Our target is the DNA-directed RNA polymerase subunit Rpo11, from the DPANN group: MEANILKTGDKNELKVEFSEKDEGFLNLIKTALWAQSETEMAGFKMDHPTAGKPIFTLKVKPGKDAKKVWNSALDSVSEQLDSFGKDVKKLK

Our starting binder is an antibody Fv: VH: EVQLVESGGGLVQPGGSLRLSCAASGFTSRANYIHWVRQAPGKGLEWVARILEIILFTNYADSVKGRFTISADTSKNTAYLQMNSLRAEDTAVYYCARSQYRGGRYVIDYWGQGTLVTVSS VL: DIQMTQSPSSLSASVGDRVTITCRASQDINKNLAWYQQKPGKAPKLLIYSASSLQSGVPSRFSGSGSGTDFTLTISSLQPEDFATYYCQQYDDPPYTFGQGTKVEIK

The site follows a target helix from Lys67 to Lys89, with acidic Asp75, Glu79 and Asp82 along it. Beside these lie hydrophobic Phe18, Phe25, Leu74, Leu81 and Phe84, and the strand beginning at Met1. The heavy chain covers most of this surface, while the light chain sits near Lys68.

I number each chain sequentially and mark binder residues as heavy or light; unmarked residues are the target's. Every structure and outcome here is computed, and none has been confirmed by experiment. Each mutant is compared with the parent sequence, meaning the best design so far.

Taken alone, the heavy R30D/G103I mutant is predicted to bind far less tightly than the parent sequence. Neither heavy Arg30 in CDR-H1 nor heavy Gly103 in CDR-H3 has a lasting target contact, yet the mutant cannot be placed reliably. The contacts don't explain this, though losing a glycine could restrict the loop's shape.

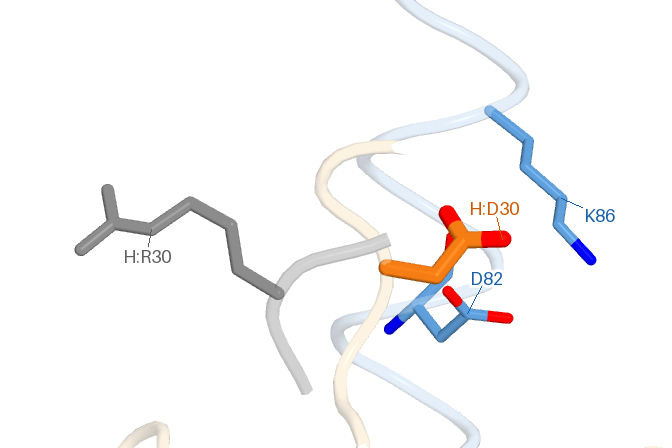
Heavy R30D is overlaid on the parent pose near Asp82 and Lys86, with the old side chain gray, the new one orange and target residues blue. Throughout, dashed lines are the polar contacts of just the one model drawn; the text goes by what most predictions agree on, which may be fewer bonds.

For heavy S29H/R50F, the computed consequence for complex formation is a large loss. Heavy Ser29 hydrogen-bonds to Asp82, and heavy Arg50 in CDR-H2 forms a salt bridge with Asp75. With rings at both positions, no dependable pose emerges, perhaps because two acids lose well-fitted partners together.

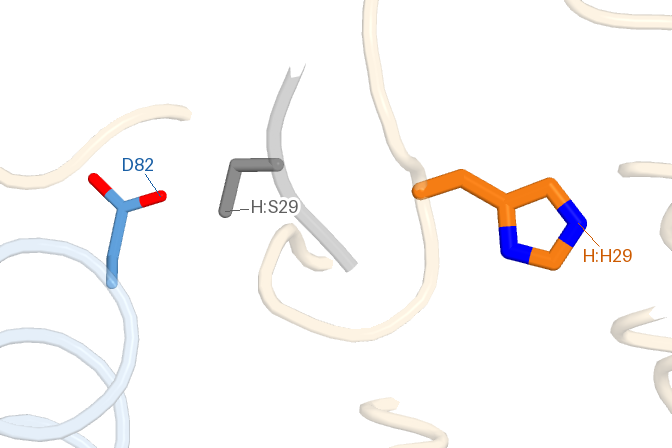
Heavy S29H is shown on the parent pose beside Asp82.

Against the parent sequence, heavy L56S with light P94M is predicted to be better. In CDR-H2, heavy Ser56 rests against Glu2 as the leucine did. In CDR-L3, light Met94 only grazes Asn71, where the proline packed, and elsewhere heavy Ala31 gains contact with Leu81. A small polar side chain may suit the acidic Glu2, but we cannot separate the replacements. Both carry forward.

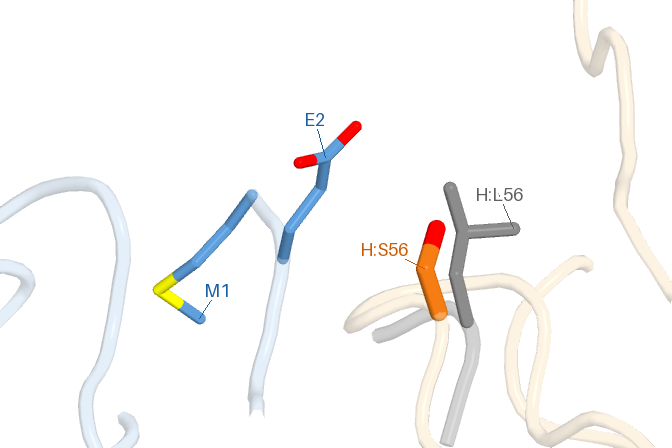
Heavy L56S appears with Met1 and Glu2.

The heavy T28V/Y106R mutant is expected to bind less tightly. Heavy position 28 just brushes Lys89 either way. Heavy Tyr106 in CDR-H3 lies against Asp75 and Ser78, hydrogen-bonding to Ser78 and the Glu79 backbone. Arginine trades all that for a salt bridge to Asp75. Heavy Arg102 also pairs with Asp82, but approaches the like-charged Lys86. The added ion pairs apparently cannot make up for the tyrosine's fit.

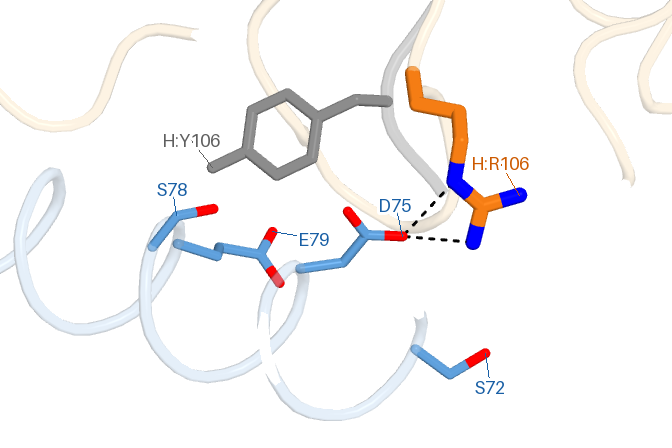
Heavy Y106R is drawn with Ser72, Asp75, Ser78 and Glu79.

With heavy S29T/G104Y, the modelled consequence is a large loss. Threonine adds a methyl group where heavy Ser29 meets Asp82, and tyrosine adds a ring where heavy Gly104 skims Asp75. The mutant finds no convincing pose, and crowding at either spot could be responsible.

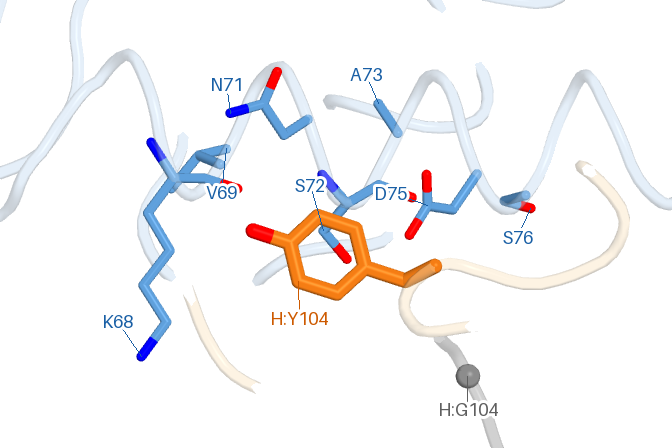
Heavy G104Y is overlaid on the parent pose near Asn71, Ser72, Asp75 and their neighbors.

Set beside the parent sequence, heavy L52V/Y101N comes out worse in the prediction. Heavy Leu52 packs against Leu74, whereas the shorter valine scarcely reaches Ser78. Heavy Tyr101 spans Asp75, Ser76 and Glu79, whereas asparagine keeps only Asp75, albeit with a hydrogen bond. The binder shifts and CDR-H1 loses contacts, suggesting that the smaller side chains cover the helix less well.

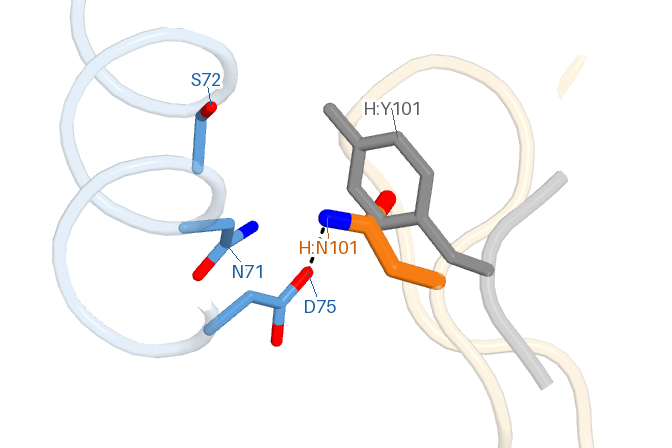
Heavy Y101N appears with Asn71, Ser72 and Asp75, the parent overlaid on the mutant's pose.

The heavy R30D/I34V mutant is predicted to bind more tightly, and becomes the parent sequence. Neither CDR-H1 position holds a target contact before or after, and heavy Ser29 even loses its packing against Asp82, so the contacts leave the gain unexplained. Since heavy R30D is tolerated here, suspicion for our first mutant falls on heavy G103I.

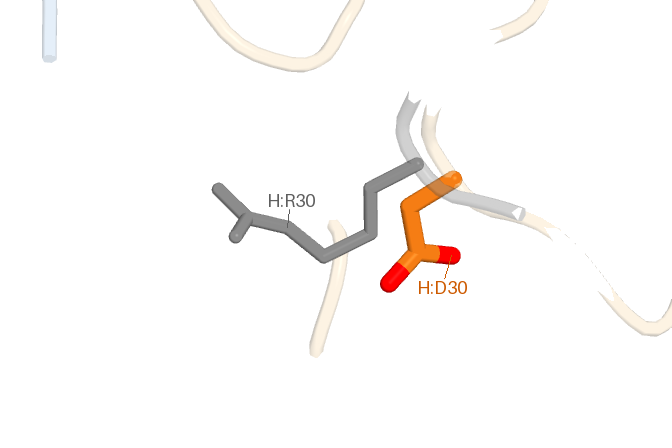
Heavy R30D is shown with no target residue close enough to draw.

For heavy I54F/D109E, the computed consequence is a gain, and both replacements stay. Heavy Ile54 in CDR-H2 only grazes Met1 and Leu81, while phenylalanine settles against Leu81 and Phe84, plausibly because its ring reaches further into that hydrophobic patch. Heavy position 109 has no regular partner in either form. Meanwhile heavy Asp30 gains a salt bridge to Lys89, heavy Ser29 meets Lys86 and heavy Phe57 meets Glu2. The ring offers an explanation, but it is not tested alone.

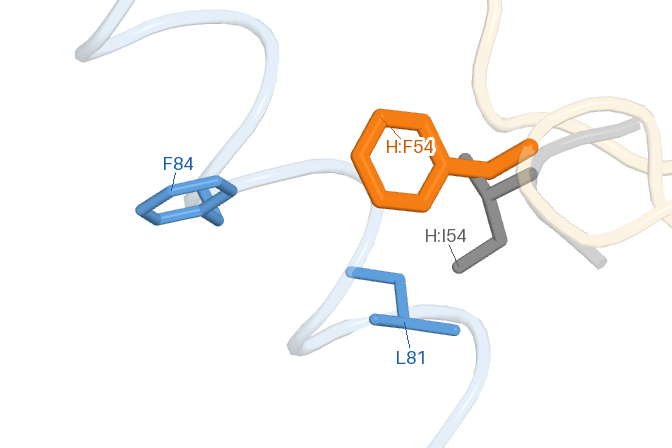
Heavy I54F appears with Leu81 and Phe84, the parent overlaid on the mutant's pose.

Against this new parent sequence, heavy S29F with light D92S is predicted to be far worse. Heavy Ser29 hydrogen-bonds to both the side chain and backbone of Asp82. Light Asp92 forms a salt bridge with Lys68, and its backbone bonds to Asn71. Removing the hydroxyl and the charge may loosen both ends of the interface, and no reliable pose remains.

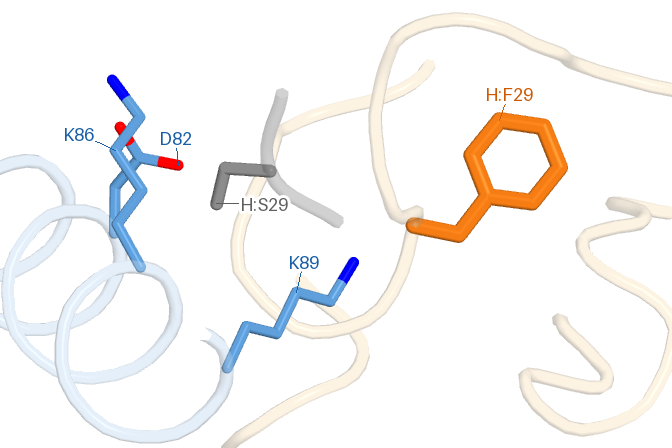
Heavy S29F is placed on the parent pose with Asp82, Lys86 and Lys89.

The heavy Y101N/R105N mutant is expected to bind far less tightly. Heavy Tyr101 covers Asp75, Ser76 and Glu79, while heavy Arg105 lies along Asn71 and Ser72 and pairs its charge with Asp75. Two short, neutral asparagines probably supply neither the reach nor the charge, and the mutant's placement is uncertain.

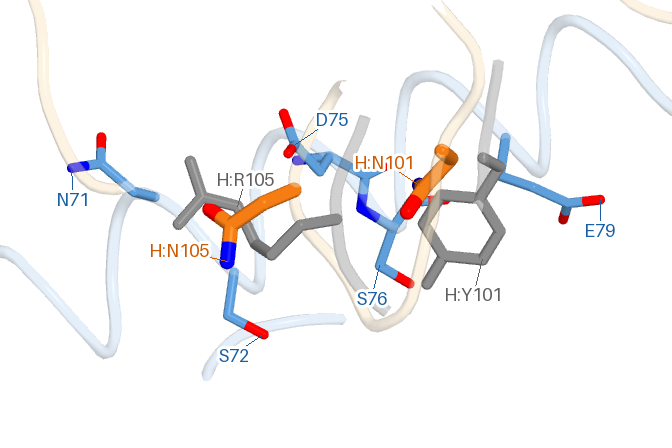
Heavy Y101N/R105N is overlaid on the parent pose with Asn71, Ser72, Asp75, Ser76 and Glu79.

For heavy F57I with light N30G, the modelled consequence is a large loss. Heavy Phe57 in CDR-H2 touches Met1, Glu2, Ala3, Phe18, Phe25 and Leu74, and isoleucine retains only Phe25. In CDR-L1, light Asn30 packs against Lys68, which glycine hardly reaches. Heavy Phe54 also loses Phe84, and heavy Thr58 loses a hydrogen bond to Met1. The ring at heavy position 57 may therefore help seat its whole loop.

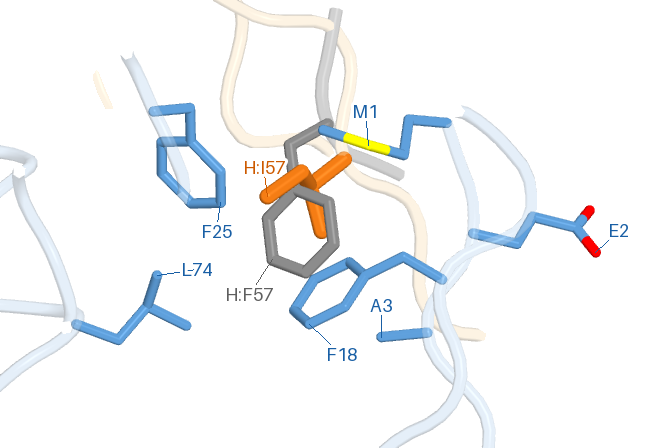
Heavy F57I is drawn among Met1, Glu2, Ala3, Phe18, Phe25 and Leu74.

Compared with the parent sequence, heavy D30S/F57I is computed to be far worse. Heavy Ser30 gives up the Lys89 salt bridge and merely brushes Asp82, while heavy Ile57 this time keeps only Leu74. The same contacts of heavy Phe54 and heavy Thr58 disappear again. That repetition supports the case for an aromatic ring, although neither mutant isolates it.

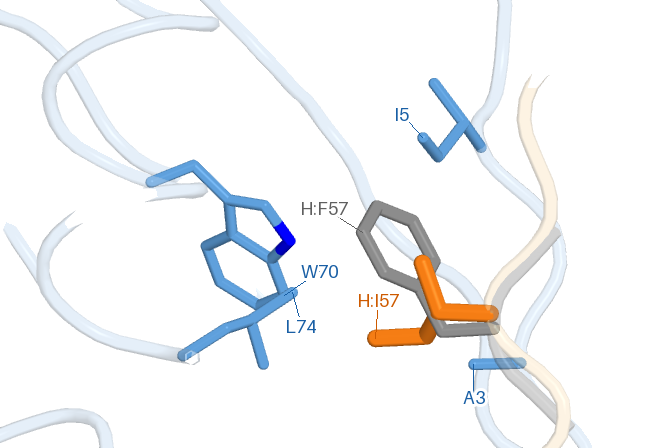
Heavy F57I appears with Ala3, Ile5, Trp70 and Leu74, the parent overlaid on the mutant's pose.

The mutant combining heavy D30N with light N30S is predicted to bind far less tightly. Heavy Asn30 has roughly aspartate's shape without its charge, and loses Lys89. Light Ser30 loses Lys68, and the binder shifts. These two lysines may help hold it in register along the helix.

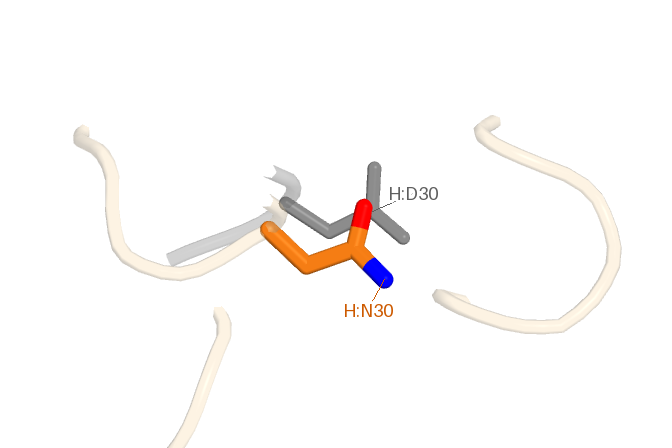
Heavy D30N is shown with the parent overlaid on the mutant's pose and no target residue within drawing range.

With heavy L52Y/R105N, the expected consequence for complex formation is a large loss. Heavy Leu52 now sits against Ser78, where tyrosine may be too bulky. Replacing heavy Arg105 again removes the charge that pairs with Asp75. Without a trustworthy pose, either explanation remains an inference.

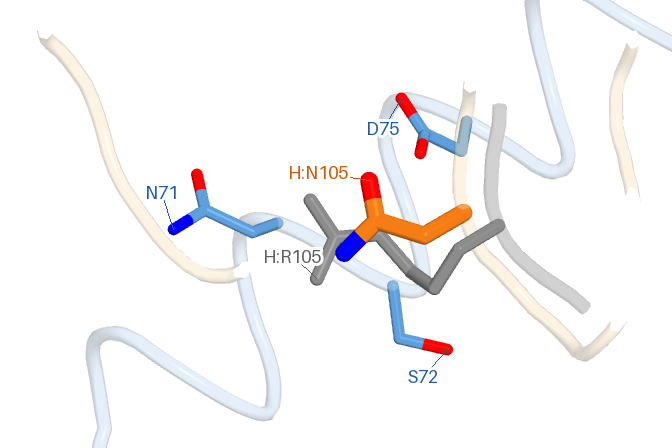
Heavy R105N is placed on the parent pose with Asn71, Ser72 and Asp75.

Against the parent sequence, heavy D30Y/F54I is predicted to be far worse. Heavy Tyr30 exchanges the Lys89 salt bridge for contact with Gly85 and a hydrogen bond from its backbone to Asp82. Heavy Ile54 loses Phe84 and only skims Met1 and Leu81. The pose moves, and the new contacts seem unable to replace the charge pair and aromatic packing.

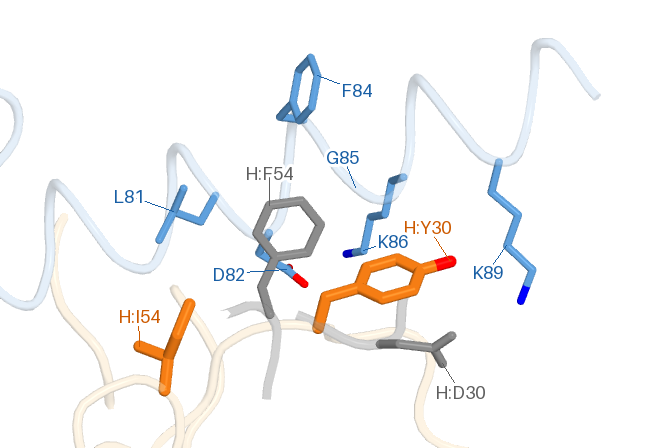
Heavy D30Y/F54I is drawn with Leu81, Asp82, Phe84, Gly85, Lys86 and Lys89.

The best design therefore carries heavy R30D/I34V/I54F/L56S/D109E and light P94M. It is predicted to be far better than the start, with a confidently modelled interface.

Here is its sequence: VH: EVQLVESGGGLVQPGGSLRLSCAASGFTSDANYVHWVRQAPGKGLEWVARILEFISFTNYADSVKGRFTISADTSKNTAYLQMNSLRAEDTAVYYCARSQYRGGRYVIEYWGQGTLVTVSS VL: DIQMTQSPSSLSASVGDRVTITCRASQDINKNLAWYQQKPGKAPKLLIYSASSLQSGVPSRFSGSGSGTDFTLTISSLQPEDFATYYCQQYDDMPYTFGQGTKVEIK

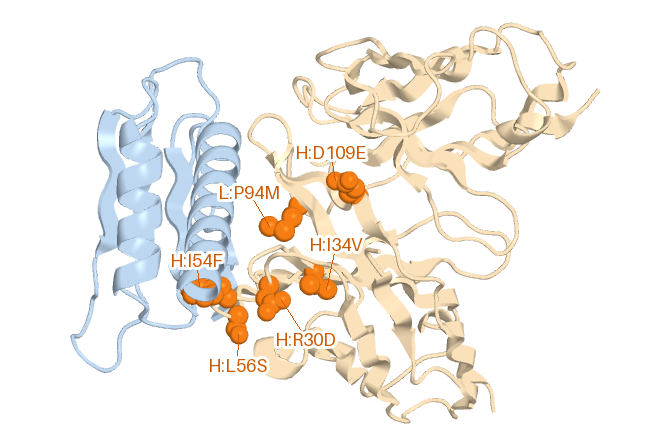
The final complex shows the target in pale blue, the binder in pale orange and the changed side chains as orange spheres.

So what does this target want? Because the replacements come in pairs, each preference is an inference. On the hydrophobic flank, the predictions favor aromatic rings: heavy Phe54 against Leu81 and Phe84, and heavy Phe57 between the first strand and Leu74. Along the helix's acidic middle, they favor heavy Arg105 for Asp75, broad tyrosines at heavy positions 101 and 106, and a small hydrogen-bonding heavy Ser29 for Asp82. At the ends, they favor acids facing lysines, with heavy Asp30 at Lys89, light Asp92 at Lys68 and the untested light Asp93 at Lys67.

They disfavor enlarging heavy Ser29 or the CDR-H3 glycines, resizing heavy Leu52, shortening light Asn30, trading the contacting rings for smaller side chains, and neutralizing those charge pairs.